Interviewer: The target is translation initiation factor IF-3 from Thermotogota: MKKSKDTTIRNEDIKAKELRVIGSDGSQLGIMETKKALQLAYQEGLDLVLVAPNSNPPVAKIMDYGKYKYEKEKREKEAKKKQKKQQLKEMKFRLRIDEHDFNTKVKRIRDFLEAGNKVRAVVMFLGRDIMFTDKGKEILDRVIEKVEDIAEVTRAPKMAGRDMDMILSPKTKK

The starting design is a 63-residue minibinder: DEEREELEEEFITEIVENIGDLTDEILDEMGEKYYEKGFTADQLLKILKKNGLIELVMEALAQ

Predicted structure:
């Protein structure tokens, strides 16, 4: 989604005649004419930024706007990156999986979980496999045993049509 | 309930009618209709058990 244009009103764009001014150190400088507030910001080599335009009088702060904008954008980018980190990965098993392939798939599941992803583990019952649905739960229980140190079962094994699936979630670390 | 009983009888009829040519692929194709109607694989298995068809189906598939 496109971020909205910078709409922050600052410096000569401020139309109000009087402002409550906050200094660069956070001190309250009181109510003064906008012209004087601009002079104070200029003397420090900083910007006068309108932070509460709907107040009466409006509130402005003397600050380095370029630095503020950069830090704000950096924080927003980091938060967005964090939010996109977790995905749902899927691992499919056939009922007749041999031990080597089972261990390989479990290793992949562990890798997904350690990376912070949820995993949907699925046993597919194809053809005659529908005759052995109880063995499907055994496969999923073995997966649980192999990952219980790093994951929790957030949705227990359940039949859905010709499949049995569960959802594993990584245990949270601070 | 009445619709479900009819579907169960239909499933058994299809199994019996196809028993001579039954393959894993035919069983999968046959099952699709029932999965779409909300059956699960373990429910279809229970229907086969209830009607004494387990050994017959397993023998057919072993061909």
């Amino acid at each position: 989604m496109k971020k909205s244009k910078d709409t922050t009103i600052r410096n000569e764009d401020i139309k109000a005649k009087e402002l409550r001014v906050i200094g660069s150190d956070g001190s309250q400088l009181g109510i003064m004419e906008t012209k004087k507030a601009l002079q104070l910001a200029y003397q420090e080599g900083l910007d006068l930024v309108l932070v509460a335009p709907n107040s009466n009088p409006p509130v402005a702060k003397i600050m380095d706007y370029g630095k503020y904008k950069y830090e704000k954008e950096k924080r927003e980018k980091e938060a967005k990156k964090k939010q996109k980190k977790q995905q749902l990965k899927e691992m499919k098993f056939r009922l007749r999986i041999d031990e080597h392939d089972f261990n390989t798939k479990v290793k992949r599941i562990r890798d997904f979980l350690e990376a912070g992803n949820k995993v949907r583990a699925v046993v597919m019952f194809l053809g005659r496999d529908i005759m052995f649905t109880d063995k499907g739960k055994e496969i999923l229980d073995r997966v649980i045993e192999k990952v219980e140190d790093i994951a929790e079962v957030t949705r227990a094994p359940k039949m859905a049509g010709r499949d049995m699936d569960m959802i594993l979630s990584p245990k949270t670390k601070k | 309930d009445e619709e479900r009983e009819e579907l169960e009888e239909e499933f058994i009829t299809e199994i019996v009618e196809n028993i001579g040519d039954l393959t894993d692929e035919i069983l999968d194709e046959m099952g699709e209709k029932y999965y779409e109607k909300g059956f699960t694989a373990d429910q279809l298995l229970k229907i086969l058990k209830k009607n004494g068809l387990i050994e017959l189906v397993m023998e057919a598939l072993a061909q």

How does it sit on the target?

Designer: Binder helix 2 sets Asp24 against the target's Arg128, and Asp28, Glu32 and Tyr35 against its Arg162. Helix 3 begins beside the target's Met159 and Gly161, and helices 3 and 4 surround its Met131 with hydrophobic side chains. Throughout, residues numbered above 100 are the target's and the rest are the binder's. The structures and binding effects all come from evaluating computer-modelled interfaces, not from measurement.

Interviewer: What is the verdict on the first step, Asp42 to Asn?

Designer: Detrimental, by prediction. Asp42, on helix 3, rests against the target's Thr133 and Met159. Asn keeps the size but drops the charge, and the variant has no reliable placement. The charge may matter, though Asp42 has no salt bridge to explain why.

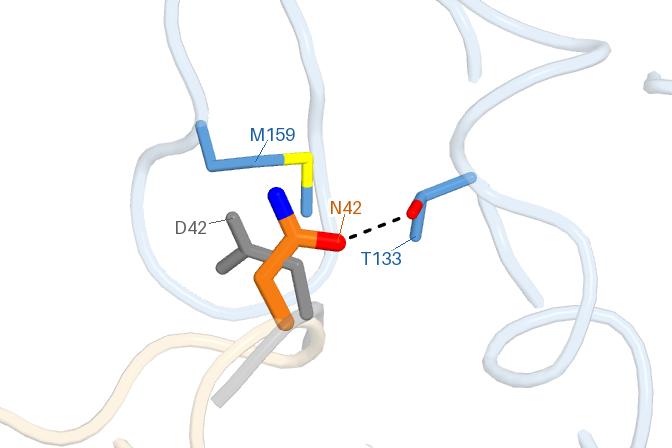
Asp42 to Asn, with the old side chain gray, the new one orange, and the target's Thr133 and Met159 blue. The close-ups each come from a single predicted structure, whose polar contacts are dashed; only those that persist from model to model count as bonds in the text.

Interviewer: Would Leu61 to Arg count as an affinity-maturing mutation?

Designer: No, it sharply erodes predicted affinity. Leu61, on helix 4, lies against the target's Arg128 and hydrogen-bonds to it through its own backbone. No convincing bound arrangement emerges with Arg, plausibly because it brings like charges together and removes a nonpolar surface.

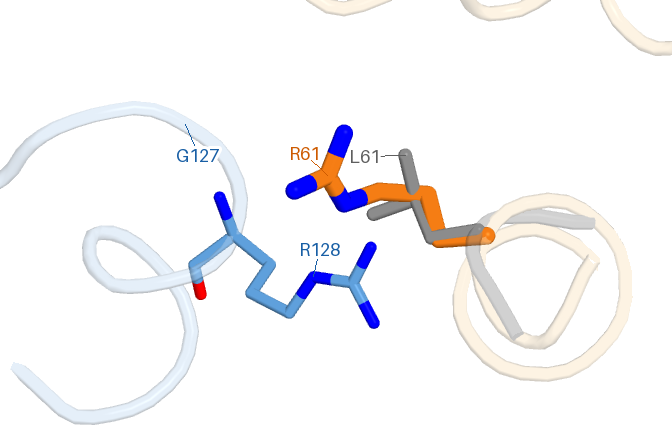
Leu61 to Arg, overlaid on the earlier pose, with the target's Gly127 and Arg128.

Interviewer: Is binding worse or better with Asp28 to Val?

Designer: Far worse, as modelled. Asp28 touches the target's Leu126, hydrogen-bonds to the Gly127 backbone and forms a salt bridge with Arg162. Val's side chain can make neither polar interaction, which probably explains why its docking is uncertain.

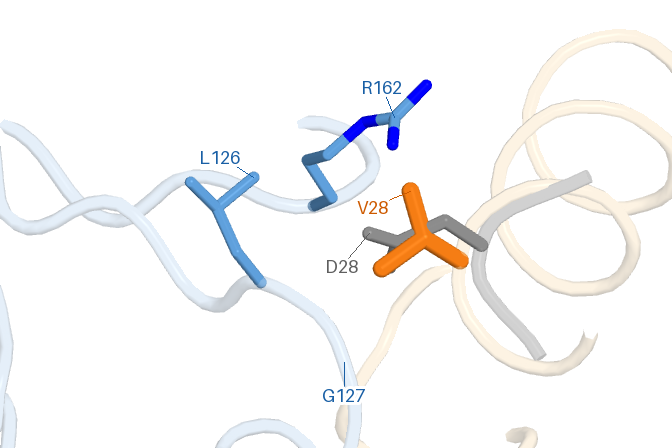
Asp28 to Val, overlaid on the earlier pose, with the target's Leu126, Gly127 and Arg162.

Interviewer: Is Leu27 to Gln likely to hurt the interaction?

Designer: Yes, it is predicted to hurt badly. Leu27, on helix 2, meets the target's Ile130, and the variant cannot be placed with confidence. A polar amide is presumably a poor substitute in that hydrophobic contact.

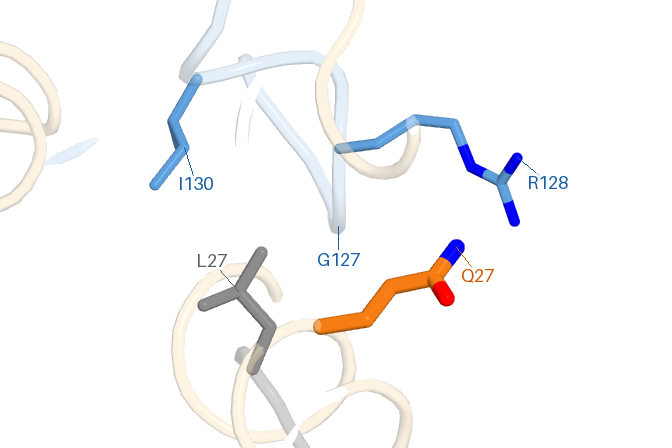
Leu27 to Gln, overlaid on the earlier pose, with the target's Gly127, Arg128 and Ile130.

Interviewer: Does Leu48 to Asn impair binding?

Designer: Yes, computed binding is impaired. Leu48, on helix 3, is part of the nest around the target's Met131. Asn is shorter and polar, so it probably covers the methionine less well, although there is no dependable pose to confirm that.

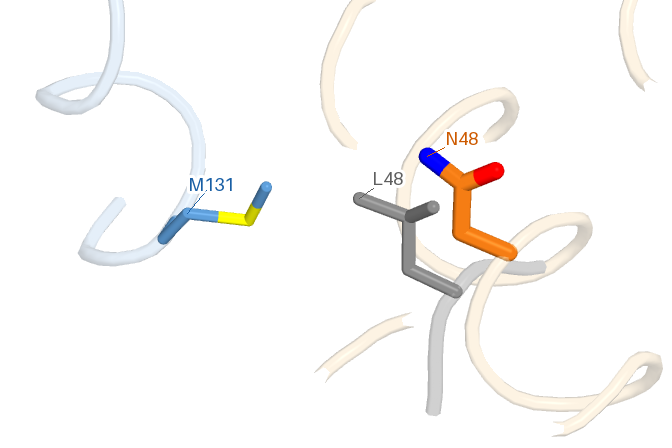
Leu48 to Asn beside the target's Met131.

Interviewer: Does Asp42 to Tyr weaken or strengthen binding?

Designer: It weakens predicted binding, so the starting design remains the incumbent. A bulky ring replaces the small acid beside the target's Thr133 and Met159, and the binding mode becomes unclear. Since Asn also loses, the missing carboxylate seems a better explanation than bulk alone.

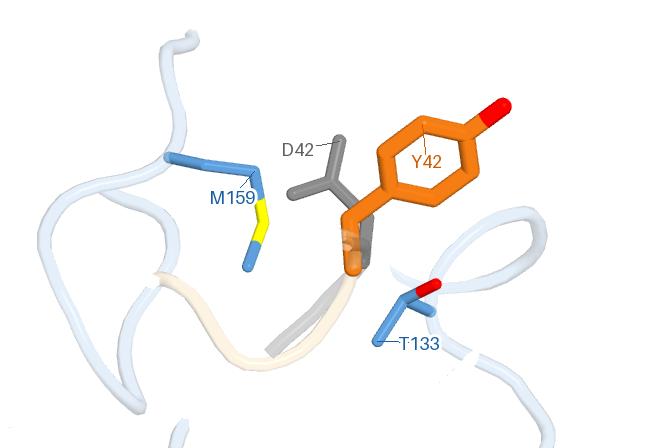
Asp42 to Tyr beside the target's Thr133 and Met159.

Interviewer: And the verdict on Leu48 to Phe?

Designer: Beneficial in the predictions, and this becomes the incumbent. Phe48 keeps the contact with the target's Met131. Elsewhere, binder Ala41 gains contact with Phe125 and Arg162, and Leu44 with Ile130, while Leu27 leaves Ile130 and Ile54 eases away from Met131. The larger hydrophobic side chain seems to settle the interface more favorably.

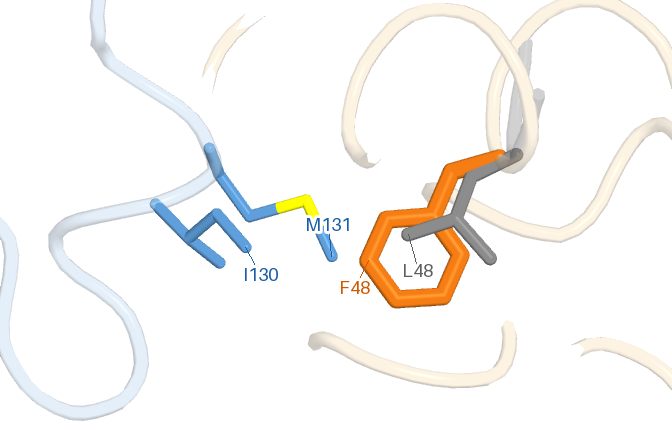
Leu48 to Phe with the target's Ile130 and Met131.

Interviewer: Would Leu45 to Gly mature affinity?

Designer: No, predicted affinity stays about flat, and the incumbent keeps Leu45. That helix 3 leucine presses on the target's Met131, whereas Gly only grazes Ile130 and Met131. Binder Leu44 loses Ile130 and Leu61 loses its hydrogen bond to Arg128, but Phe48 reaches Ile130 and Met58 reaches Arg128, which may compensate.

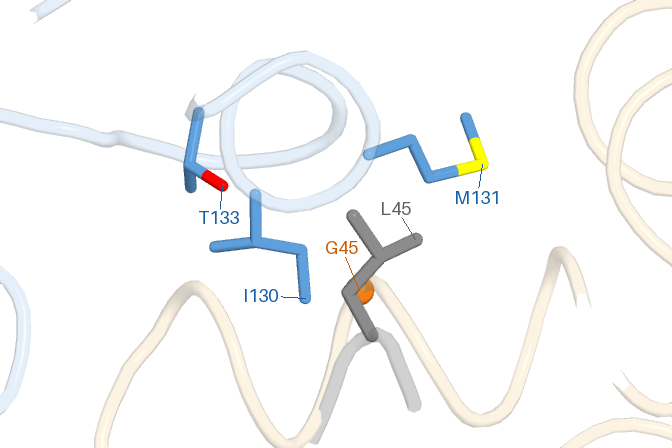
Leu45 to Gly with the target's Ile130, Met131 and Thr133.

Interviewer: Is binding worse or better with Tyr35 to Gln?

Designer: Much worse, by prediction. Tyr35 lies across the target's Gly161 and Arg162, and with Gln no trustworthy complex emerges. A broad, flat ring probably suits that stretch of loop better than a flexible chain.

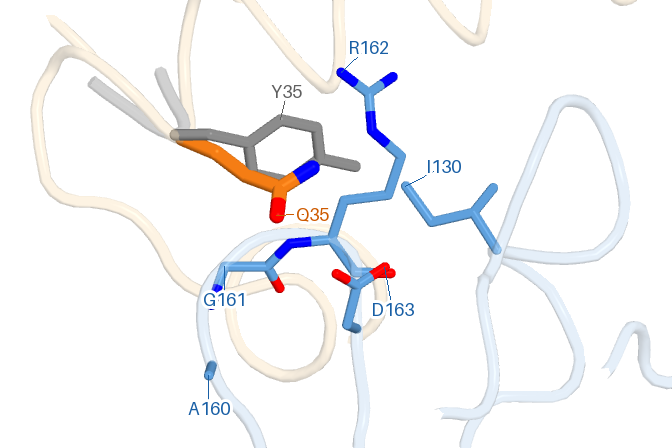
Tyr35 to Gln, overlaid on the earlier pose, with target residues including Ile130, Gly161 and Arg162.

Interviewer: Is Ile54 to Val likely to hurt the interaction?

Designer: No, it is actually expected to help, and Val54 joins Phe48 in the incumbent. Ile54, on helix 4, only brushes the target's Met131, while Val sits properly against it, and binder Met58 gains contact with Arg128. Trimming a methyl group may let the helix fit closer.

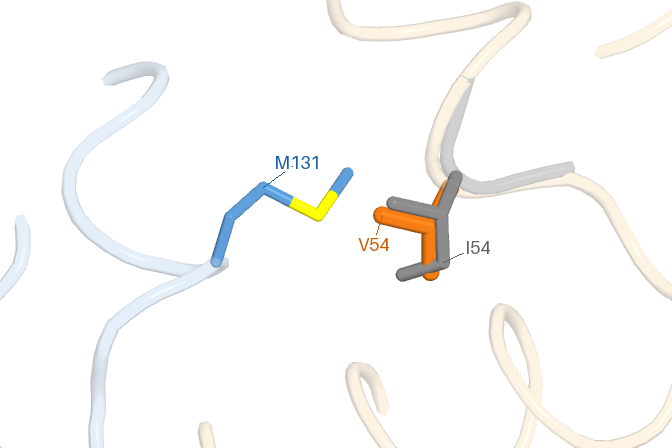
Ile54 to Val beside the target's Met131.

Interviewer: Does Leu61 to Asp impair binding?

Designer: Yes, modelled binding is severely impaired. Asp forms a salt bridge with the target's Arg128, but gives up leucine's packing and backbone hydrogen bond there. Binder Leu22 and Leu27 pick up Arg128 and Thr40 meets Gly161, while Asp28 loses Leu126, Asp42 loses Thr133 and Met58 loses Arg128. With both charges faring badly, position 61 appears to need nonpolar packing.

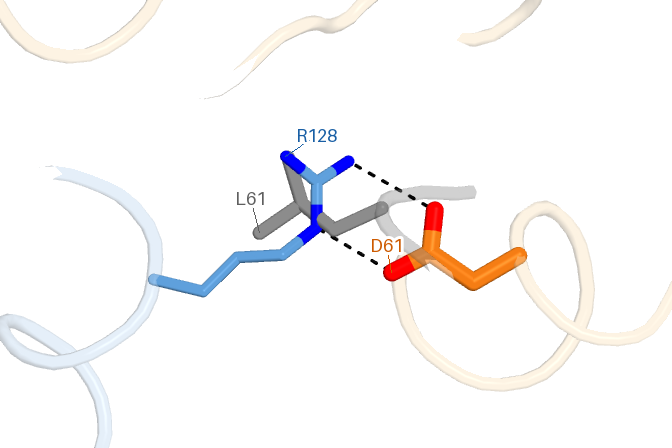
Leu61 to Asp beside the target's Arg128, with the old binder overlaid on the new pose.

Interviewer: On the present incumbent, does Asp42 to Asn weaken or strengthen binding?

Designer: It weakens computed binding here too. This time Asn has a defined position, hydrogen-bonding to the target's Thr133 and still touching Met159. Those contacts don't explain the loss, though the negative charge may help at longer range against this basic target.

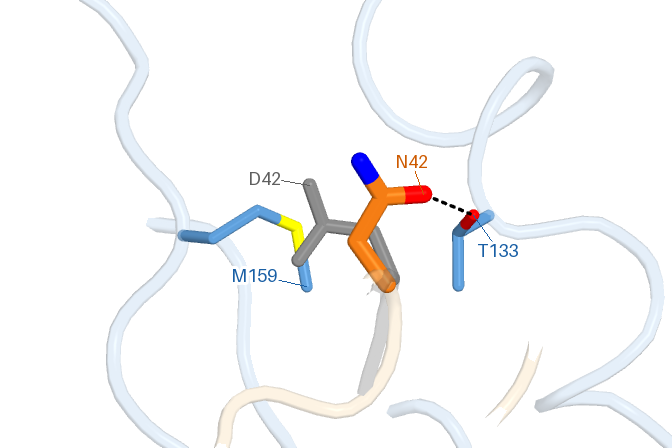
Asp42 to Asn with the target's Thr133 and Met159.

Interviewer: What is the verdict on Ala41 to Ser?

Designer: Beneficial, as predicted from the model, so Ser41 is carried forward. It preserves alanine's packing against the target's Phe125, Ile130 and Arg162, and the backbone-to-backbone hydrogen bond with Gly161. Its hydroxyl adds a hydrogen bond to the Arg162 backbone, and binder Thr40 gains contact with Gly161. The benefit probably comes from adding a polar bond with very little bulk.

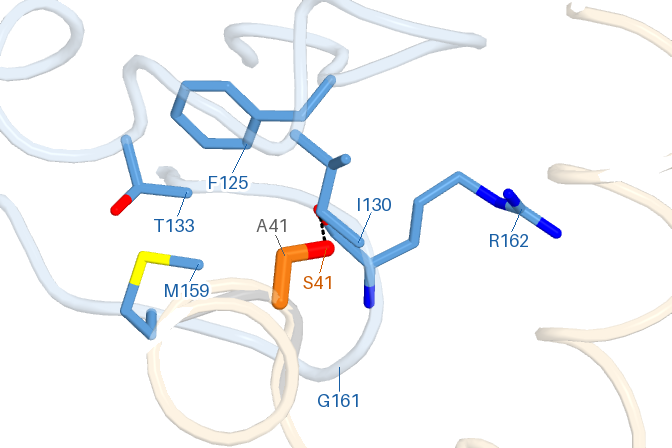
Ala41 to Ser with target residues including Phe125, Ile130, Gly161 and Arg162.

Interviewer: Would Gly31 to Gln be affinity-maturing?

Designer: No, it greatly erodes predicted affinity. Gly31, on helix 2, has no consistent target contact, while Gln touches Gly127 and Ile130 and hydrogen-bonds to the Gly127 backbone. However, binder Asp24 shifts its packing from Gly127 to Arg128, Asp28 loses a backbone hydrogen bond to Arg162, and Ser41 no longer nestles against Arg162. The added side chain may wedge its neighbors out of position.

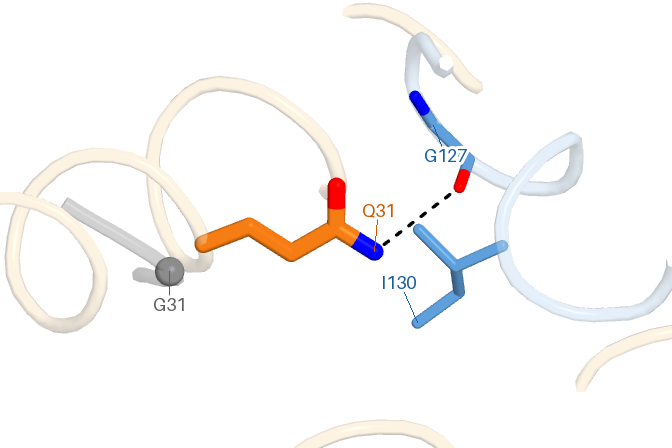
Gly31 to Gln with the target's Gly127 and Ile130.

Interviewer: Is binding worse or better with Asp24 to Gln?

Designer: Far worse in the predictions. Asp24 touches the target's Gly127 and holds Arg128 by both a salt bridge and a hydrogen bond to its backbone. The variant's placement is unresolved, probably because the longer, neutral Gln cannot reproduce that grip.

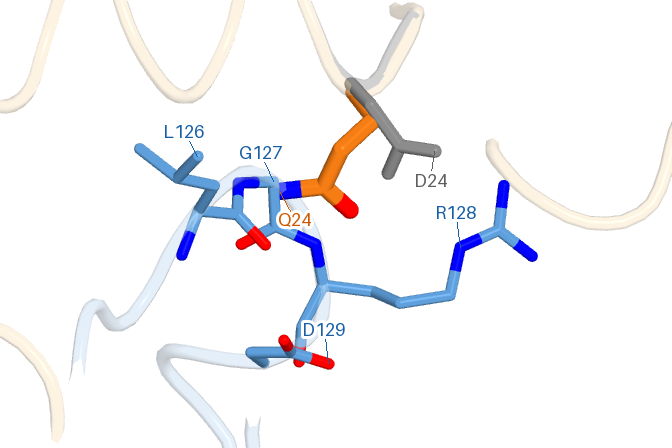
Asp24 to Gln, overlaid on the earlier pose, with the target's Leu126, Gly127, Arg128 and Asp129.

Interviewer: Does Leu61 to Arg impair binding when made on this incumbent?

Designer: Yes, predicted binding is again heavily impaired. Leucine's packing and backbone bond to the target's Arg128 give way to an uncertain pose. The gains elsewhere apparently cannot offset a charged side chain here.

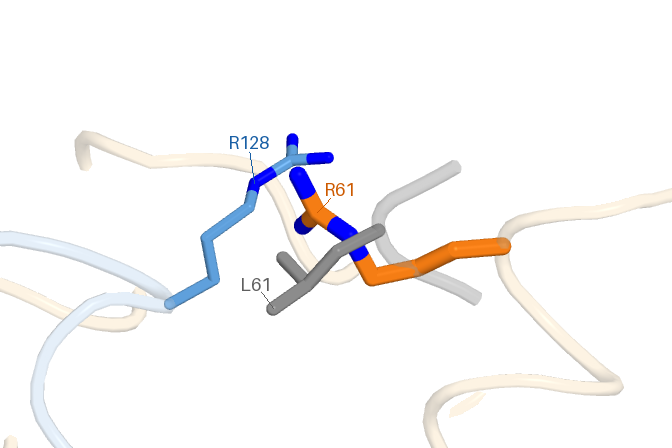
Leu61 to Arg, overlaid on the earlier pose, beside the target's Arg128.

Interviewer: Does Tyr35 to Met weaken or strengthen binding?

Designer: It greatly weakens modelled binding. Without the ring against the target's Gly161 and Arg162, the binder again has no clear seat. Polar Gln and nonpolar Met both lose, suggesting that aromatic shape matters more than hydrophobicity alone.

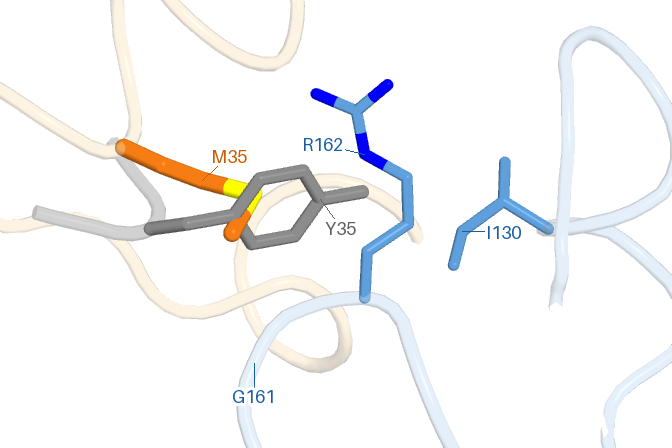
Tyr35 to Met with the target's Ile130, Gly161 and Arg162.

Interviewer: And the verdict on Ser41 to Leu?

Designer: Strongly detrimental, by prediction, so the incumbent stands. Ser41 fits among the target's Phe125, Ile130 and Arg162, close enough to bond backbone to backbone with Gly161. Leu yields no credible pose. Since Ala fits without a hydroxyl, crowding is the likelier cause.

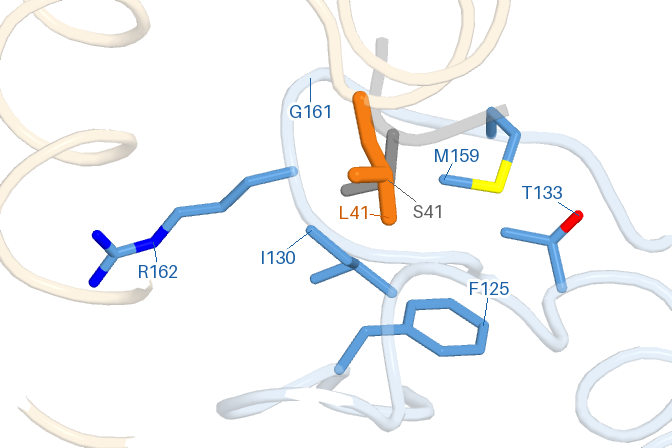
Ser41 to Leu with target residues including Phe125, Ile130, Gly161 and Arg162.

Interviewer: Which design comes out best overall?

Designer: The one combining Leu48 to Phe, Ile54 to Val and Ala41 to Ser, which is predicted to bind far better than the start: DEEREELEEEFITEIVENIGDLTDEILDEMGEKYYEKGFTSDQLLKIFKKNGLVELVMEALAQ

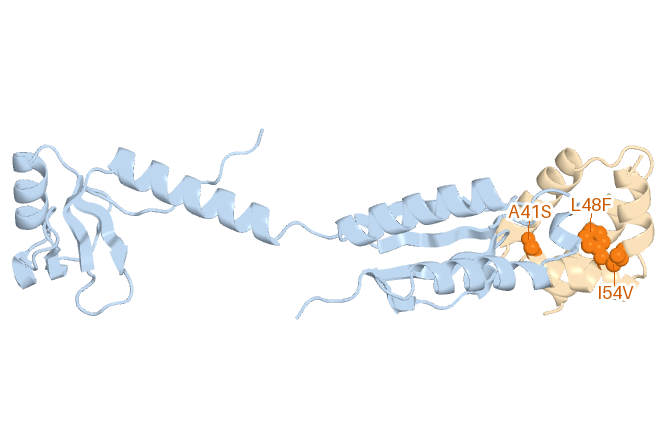
The whole final complex, with the target pale blue, the binder pale orange, and side chains that differ from the start as orange spheres.

Interviewer: What does this target want from a binder?

Designer: The predictions favor short acids at binder positions 24 and 28, where they pair with the target's Arg128 and Arg162 and hydrogen-bond to its backbone. Asp is also preferred at 42, for less clear reasons. Against the target's Gly161 and Arg162, they favor an aromatic ring at 35 and a small residue at 41, with Ser the best of those tried.

Around the target's Ile130 and Met131, they favor well-fitted hydrophobic side chains, larger at 48 with Phe and smaller at 54 with Val, while position 45 tolerates Gly. Leu is preferred at 27, and also at 61, where it lies against the target's Arg128.

They argue against removing the acids or the ring, putting polar amides at 27 or 48, placing either charge at 61, and adding bulky side chains at 31 or 41. A new salt bridge or hydrogen bond can come with weaker predicted binding when it disturbs the contacts already in place.